Interviewer: The target is an HPr domain-containing protein from Candidatus Faecivivens: MKKVQILLQDMKRAQQLADFLTPIPGDFFLVSGSSVANAKSLIGILALKMGEPVELRIVGCSKEDEEKVLDKLRDGFLL

The starting minibinder is: NNEPVEVSEEFVDEAIDKVIKKKGVKKSAKTKKIKRRIFKIIIKDAKENPLTKFQVEKIEVVIARLLDYFKELEQ

In silico complex, binder last:
């Protein structure tokens, strides 16, 4: 299981993340305190507390796909 | 609260109207367009990722965030 801290500053970032992850096989979770959401769900993301870092958890993803996700996160999602 | 719940189009439509009323947003062609965008986003997402009870309970918060976002884009 890979864990990465990210910041979703606004709705645009939340939508970009959900859209990017949707076609990728694997389980992706956002964790904020005791709240957990499916990162492929825009509604789930927007139900979380915004404006602070959240933890992306990557489970059951191939090494190749995991690297694609990490590369995408470098492009404006990392703290 | 993680179990999936059914969400009807009528429930979503009424929730959006409730938030629009609560926030005092004026009726306009732009507001109607924004409502349709929010409606489509929620229905599409619910179809692809069934909403949990927690997410349904937060639906008005989600709608408010979407409404604020789209209103900000117009300015």
């Amino acid at each position: 299981m890979k864990k990465v801290q990210i910041l979703l500053q606004d709705m645009k970032r939340a939508q970009q993340l959900a859209d990017f992850l949707t076609p990728i096989p694997g389980d992706f979770f956002l964790v904020s305190g005791s709240s957990v959401a499916n990162a492929k769900s825009l509604i789930g993301i927007l139900a979380l507390k915004m404006g602070e870092p959240v933890e992306l958890r990557i489970v059951g993803c191939s090494k190749e796909d995991e690297e694609k996700v990490l590369d995408k996160l470098r492009d404006g999602f990392l703290l | 609260n993680n179990e999936p719940v059914e969400v009807s189009e009528e429930f979503v439509d009424e929730a959006i109207d409730k938030v629009i009323k609560k926030k005092g947003v004026k009726k306009s062609a732009k507001t109607k367009k924004i409502k349709r965008r929010i409606f489509k986003i929620i229905i599409k997402d619910a179809k692809e990722n069934p909403l949990t009870k927690f997410q349904v309970e937060k639906i008005e918060v989600v709608i408010a965030r979407l409404l604020d976002y789209f209103k900000e884009l117009e300015q």

Where do they meet?

Designer: All structures and binding outcomes here are computed predictions, not measurements. The target offers a largely hydrophobic patch of Met11, Leu42, Ile43, Gly44, Leu46, Ala47 and Met50. The binder's third helix lies across it, presenting Val62, Leu66 and Tyr69 among others. At the polar edge, binder Asp45 and Asn49 form hydrogen bonds around target Ser41.

Interviewer: Is binding better with valine in place of the binder's Ala29 and glutamate in place of its Gln55?

Designer: Not better; it is predicted to be about the same. Position 29, in the second helix, makes no lasting target contact either way. Gln55 rests on target Gly44, and glutamate also reaches target Ile43, while binder Phe54 picks up target Leu48. The added contacts bring no evident benefit, so the template, meaning the best design so far, remains the starting one.

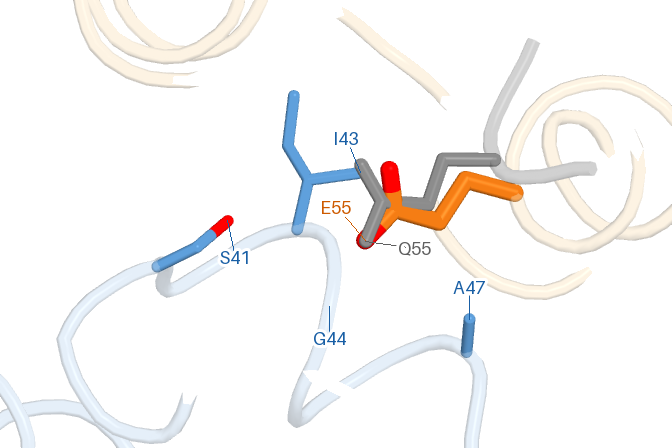
Glutamate (orange) in place of Gln55 (gray), with target Ser41, Ile43, Gly44 and Ala47 in blue. Dashes in these pictures mark polar contacts in a single prediction; the text follows the consensus of the predictions, so the two can differ.

Interviewer: How does binding change with glycine in place of Asn49 and glutamate in place of Phe54?

Designer: The pair erodes predicted binding, and this mutant cannot be placed reliably on the target. In the template, loop residue Asn49 hydrogen-bonds to the target's Asn38 and Lys40 backbone, while Phe54 touches target Ala47. Losing the amide or putting charge beside a nonpolar surface could each hurt, but their effects cannot be separated.

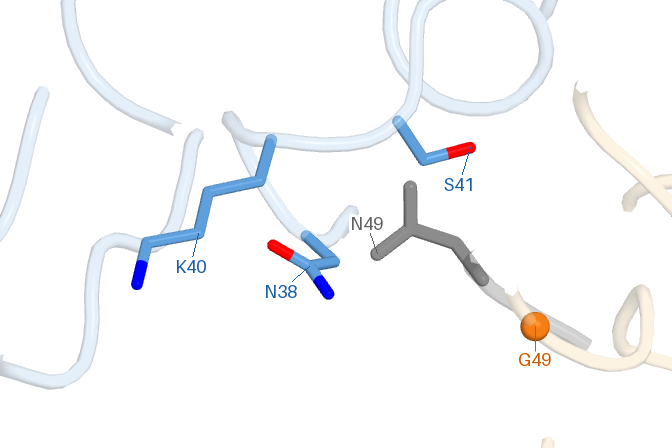
Glycine in place of Asn49, with target Asn38, Lys40 and Ser41.

Interviewer: Is complex formation favoured or disfavoured by serine in place of Ala15?

Designer: Neither, in the prediction. This position is in the first helix, where neither residue engages the target. The added hydroxyl seems tolerated, but it isn't carried forward.

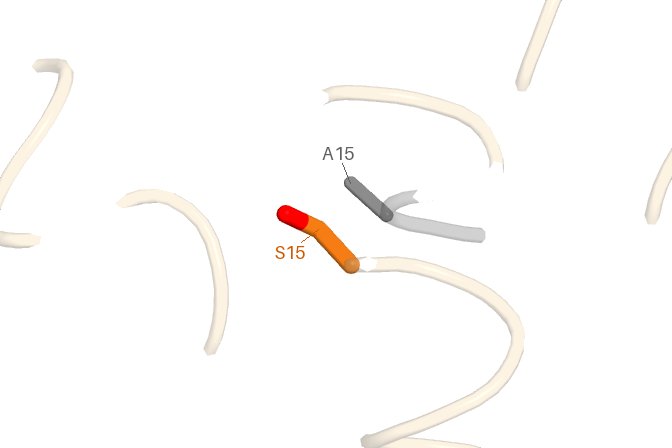
Serine in place of Ala15, with no target residue near enough to show.

Interviewer: Would glutamine in place of Thr52, together with methionine in place of Leu66, be worth keeping?

Designer: Yes, predicted binding improves, and both enter the template. Leu66 lies against target Met11 and Leu46; the longer, more flexible methionine keeps these and reaches target Leu42. Binder Tyr69 also gains target Lys12, and binder Phe70 gains target Met11. Loop position 52 has no persistent contact before or after. Better hydrophobic packing is a plausible cause, though neither substitution appears alone to settle the credit.

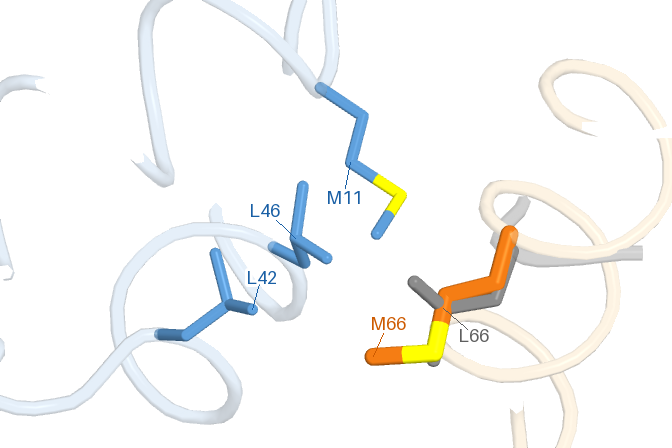
Methionine in place of Leu66, with target Met11, Leu42 and Leu46.

Interviewer: Is asparagine in place of Lys58 a neutral change?

Designer: No, it's predicted to be detrimental. Both residues touch target Ala47 from the third helix, but other contacts suffer. Binder Asp45 loses its hydrogen bond to the target's Ile43 backbone, binder Leu51 leaves that same residue, and binder Gln55 leaves target Gly44. Asparagine is shorter and less suited to helices, so it may alter how the binder sits.

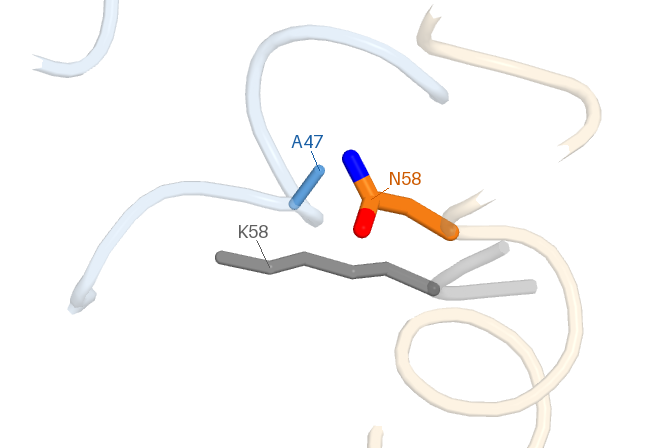
Asparagine in place of Lys58, with target Ala47.

Interviewer: How does binding shift, if at all, with isoleucine in place of Tyr69?

Designer: It shifts sharply downward in the prediction, leaving no dependable bound arrangement. Tyr69, late in the third helix, covers target Met11 and Lys12. Isoleucine is hydrophobic too, but its short, branched side chain probably cannot replace the ring's broad face.

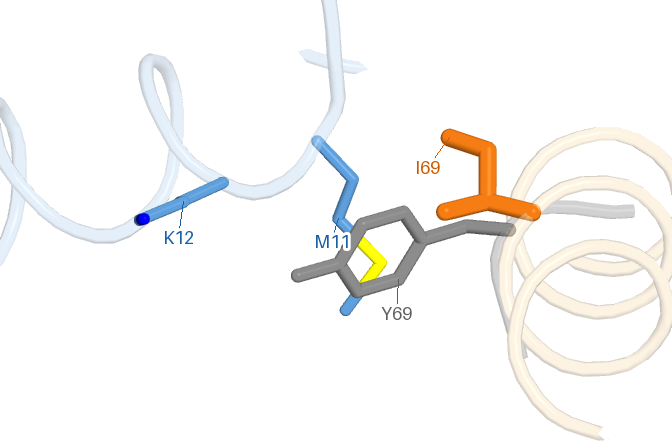
Isoleucine in place of Tyr69, overlaid on the template's pose, with target Met11 and Lys12.

Interviewer: And is binding better with glutamate in place of Tyr69?

Designer: No, it's predicted to be worse. Glutamate still touches target Met11 but loses target Lys12, despite their opposite charges. A carboxylate is presumably a poorer partner for methionine than an aromatic ring is. Tyrosine stays.

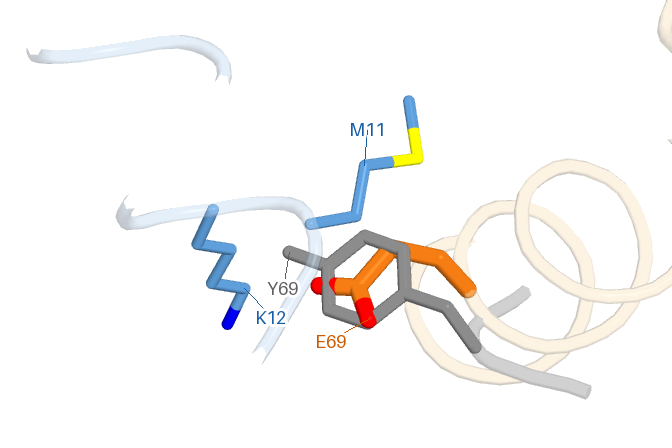
Glutamate in place of Tyr69, with target Met11 and Lys12.

Interviewer: Briefly, what does leucine in place of Asn49 do?

Designer: It weakens modelled binding. Leucine is similar in size and still meets target Ser41, but the hydrogen bond to the target's Lys40 backbone disappears. Binder Asp45 and Met66 also stop packing against target Leu42. That suggests this loop position needs polar chemistry as well as bulk.

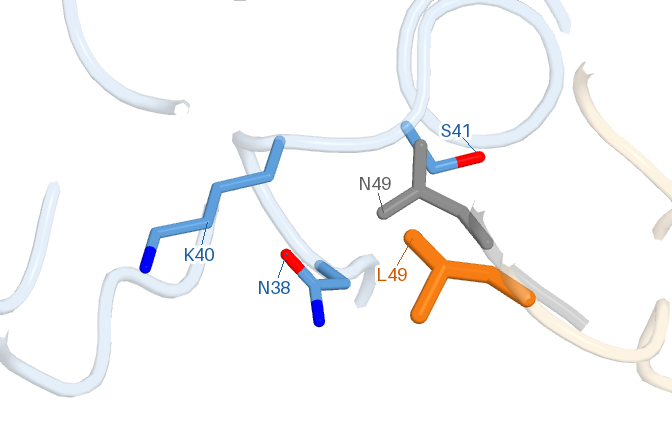
Leucine in place of Asn49, with target Asn38, Lys40 and Ser41.

Interviewer: Does glycine in place of Ala46 favour or disfavour the complex?

Designer: Neither; predicted formation is about the same. Ala46, in the second helix, only grazes target Ile43, and glycine has no stable contact. Binder Phe54 gains target Val36 and Leu48, while binder Ile42 loses target Ile43, and binder Asp45 and Met66 lose their packing against target Leu42. These changes may offset each other. The template keeps alanine.

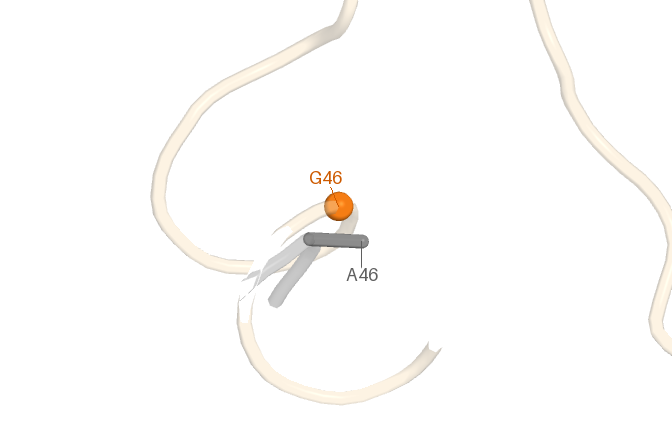
Glycine in place of Ala46, with no target residue close enough to draw.

Interviewer: If tyrosine in place of Arg65 were adopted, would it be worth keeping?

Designer: Yes, predicted binding improves greatly, and this mutant becomes the template. From the third helix, arginine hydrogen-bonds to the backbone of target Leu46 and Leu48 and touches target Met50. Tyrosine bonds instead to the target's Met11 backbone and nestles against its Met11, Leu46 and Met50. A ring with a polar tip seems well suited to this hydrophobic corner, even though binder Met66 loses target Leu42 and binder Tyr69 loses target Lys12.

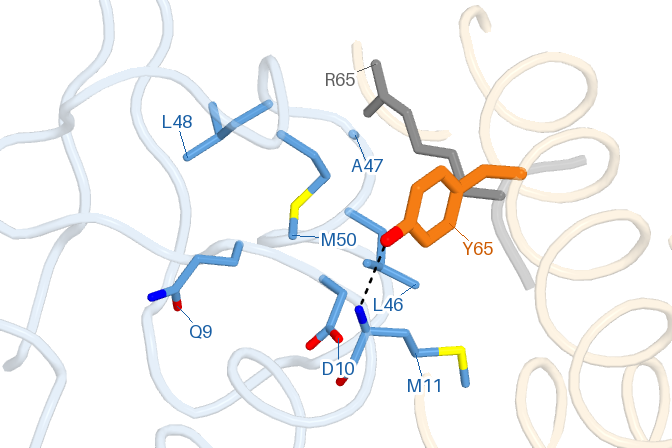
Tyrosine in place of Arg65, with target residues including Met11, Leu46, Leu48 and Met50.

Interviewer: Is aspartate in place of Leu51 neutral for binding?

Designer: Yes, roughly neutral as modelled. The loop leucine leans on target Ile43, whereas aspartate finds no regular partner. Binder Gln52 gains a hydrogen bond to target Ser41, and binder Phe54 meets target Ile43 and Gly44. That may compensate for binder Asp45 and Asn49 losing bonds to the backbone of target Ile43 and Lys40, respectively, and for reduced packing against target Leu42. Leucine stays.

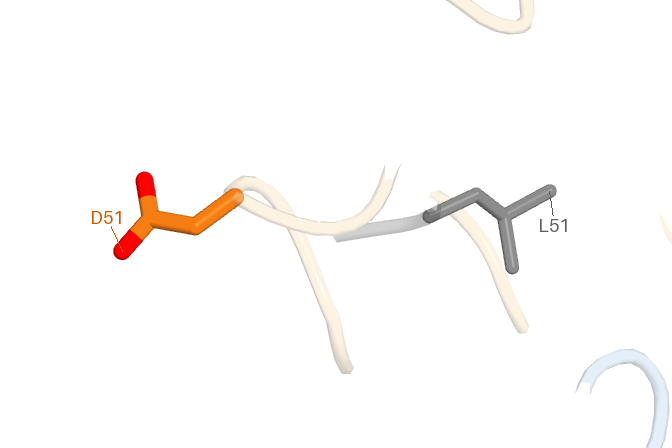
Aspartate in place of Leu51, with the template overlaid on the mutant's pose and no target residue near enough to show.

Interviewer: Can you tell me how binding shifts with methionine in place of Gln55?

Designer: It is predicted to shift downward. Methionine keeps glutamine's contacts with target Gly44 and Ala47 and adds target Ala37, while binder Asp45 no longer packs against target Leu42. That loss also occurs in neutral mutants, so the contacts don't readily explain the decline.

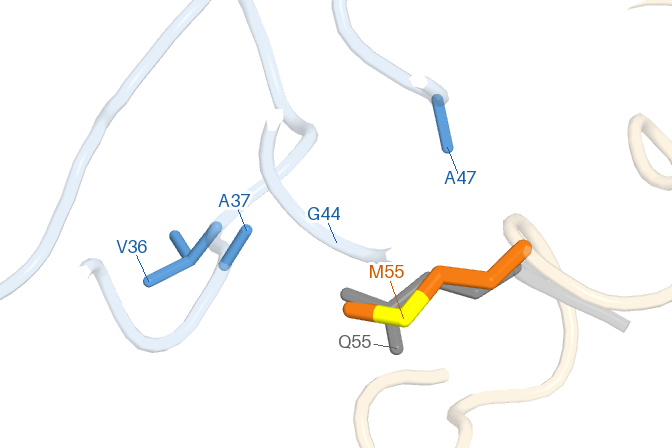
Methionine in place of Gln55, with target Val36, Ala37, Gly44 and Ala47.

Interviewer: Is binding better with threonine in place of Val61, or not?

Designer: It's worse, according to the prediction. Neither residue holds a contact with the target, so the interface offers no explanation. Exchanging a methyl for a hydroxyl might disturb how the third helix packs within the binder, but that is conjecture.

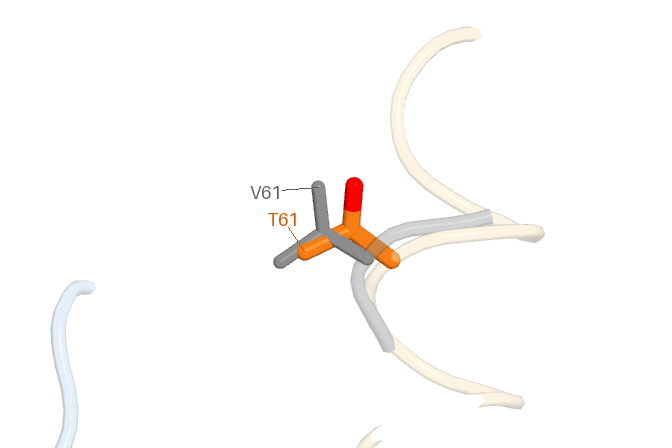
Threonine in place of Val61, with no target residue within drawing range.

Interviewer: How does methionine in place of Tyr69 change binding?

Designer: It severely erodes predicted binding, and no trustworthy complex emerges. In this template tyrosine touches only target Met11, yet a flexible hydrophobic chain cannot stand in for it. Together with the isoleucine and glutamate mutants, this points to a need for tyrosine's shape, or possibly its hydroxyl.

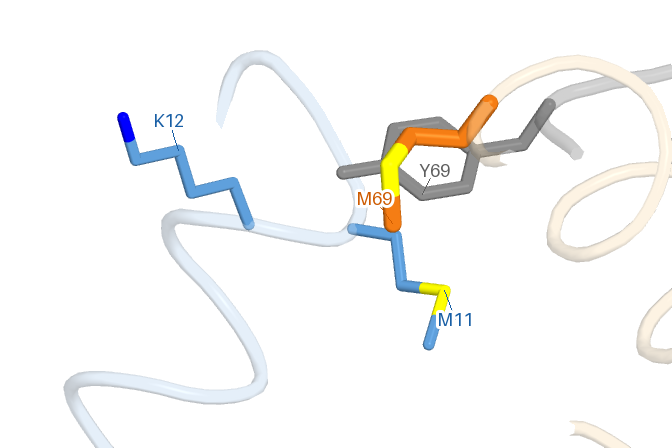
Methionine in place of Tyr69, with target Met11 and Lys12.

Interviewer: Is complex formation favoured or disfavoured by tryptophan in place of Phe54?

Designer: Favoured, in the prediction, so tryptophan joins the template. Phenylalanine, early in the third helix, only brushes target Ser35 and Val36 at this stage. Tryptophan settles against target Ser35, Ala37, Ala47 and Leu48. Its larger ring system appears to bridge the space between the target's strand and helix.

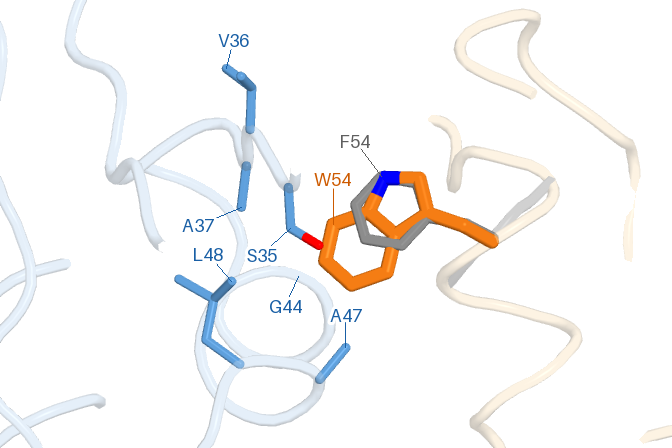
Tryptophan in place of Phe54, with target Ser35, Val36, Ala37, Gly44, Ala47 and Leu48.

Interviewer: Would proline in place of Asn49, with histidine in place of Phe70, be worth keeping?

Designer: No, predicted binding declines steeply, and the mutant's placement is uncertain. Proline lacks the side-chain amide with which Asn49 can bond to the target's Asn38 and Lys40 backbone, and it constrains the loop. Histidine puts a more polar ring where Phe70 meets target Met11. Either or both could be responsible.

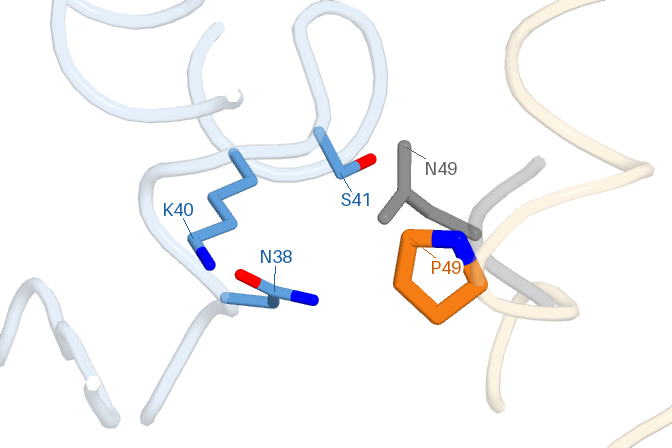
Proline in place of Asn49, overlaid on the template's pose, with target Asn38, Lys40 and Ser41.

Interviewer: Which design comes out best overall?

Designer: The one carrying Gln52, Trp54, Tyr65 and Met66. It is predicted to bind far better than the starting design, with a confidently modelled interface. Its sequence is: NNEPVEVSEEFVDEAIDKVIKKKGVKKSAKTKKIKRRIFKIIIKDAKENPLQKWQVEKIEVVIAYMLDYFKELEQ

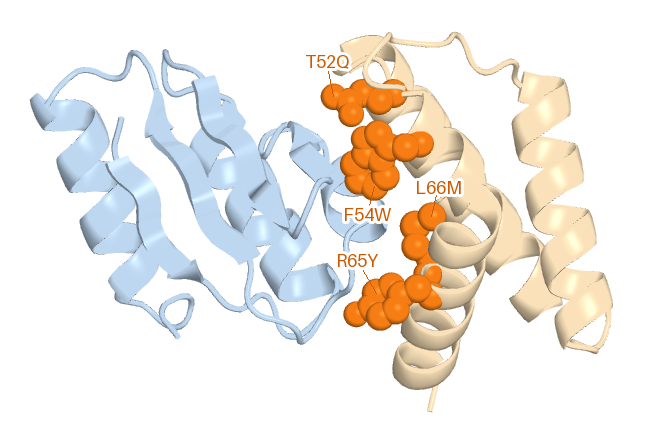
The final complex, with the target pale blue, the binder pale orange and side chains that differ from the start as orange spheres.

Interviewer: What does this target want from a binder?

Designer: The predictions favour a nonpolar centre flanked by aromatic rings. Binder Ile42, Val62 and Met66 cover the patch around target Ile43 and Leu46. On one side, binder Tyr65, Tyr69 and Phe70 gather around target Met11, with Tyr65 supplying both packing and a bond to the target's backbone. On the other, the large ring of binder Trp54 reaches the target's strand. At the polar edge, they favour short hydrogen-bonding side chains: binder Asp45 for target Ser41 and the backbone just after it, and binder Asn49 for the target's Asn38 and Lys40 backbone.

They argue against isoleucine, methionine or glutamate at binder position 69, and against giving up the amide at 49. Asparagine at 58, methionine at 55 and threonine at 61 also lower predicted binding, so an extra contact doesn't guarantee a gain, and a residue that doesn't touch the target can still matter.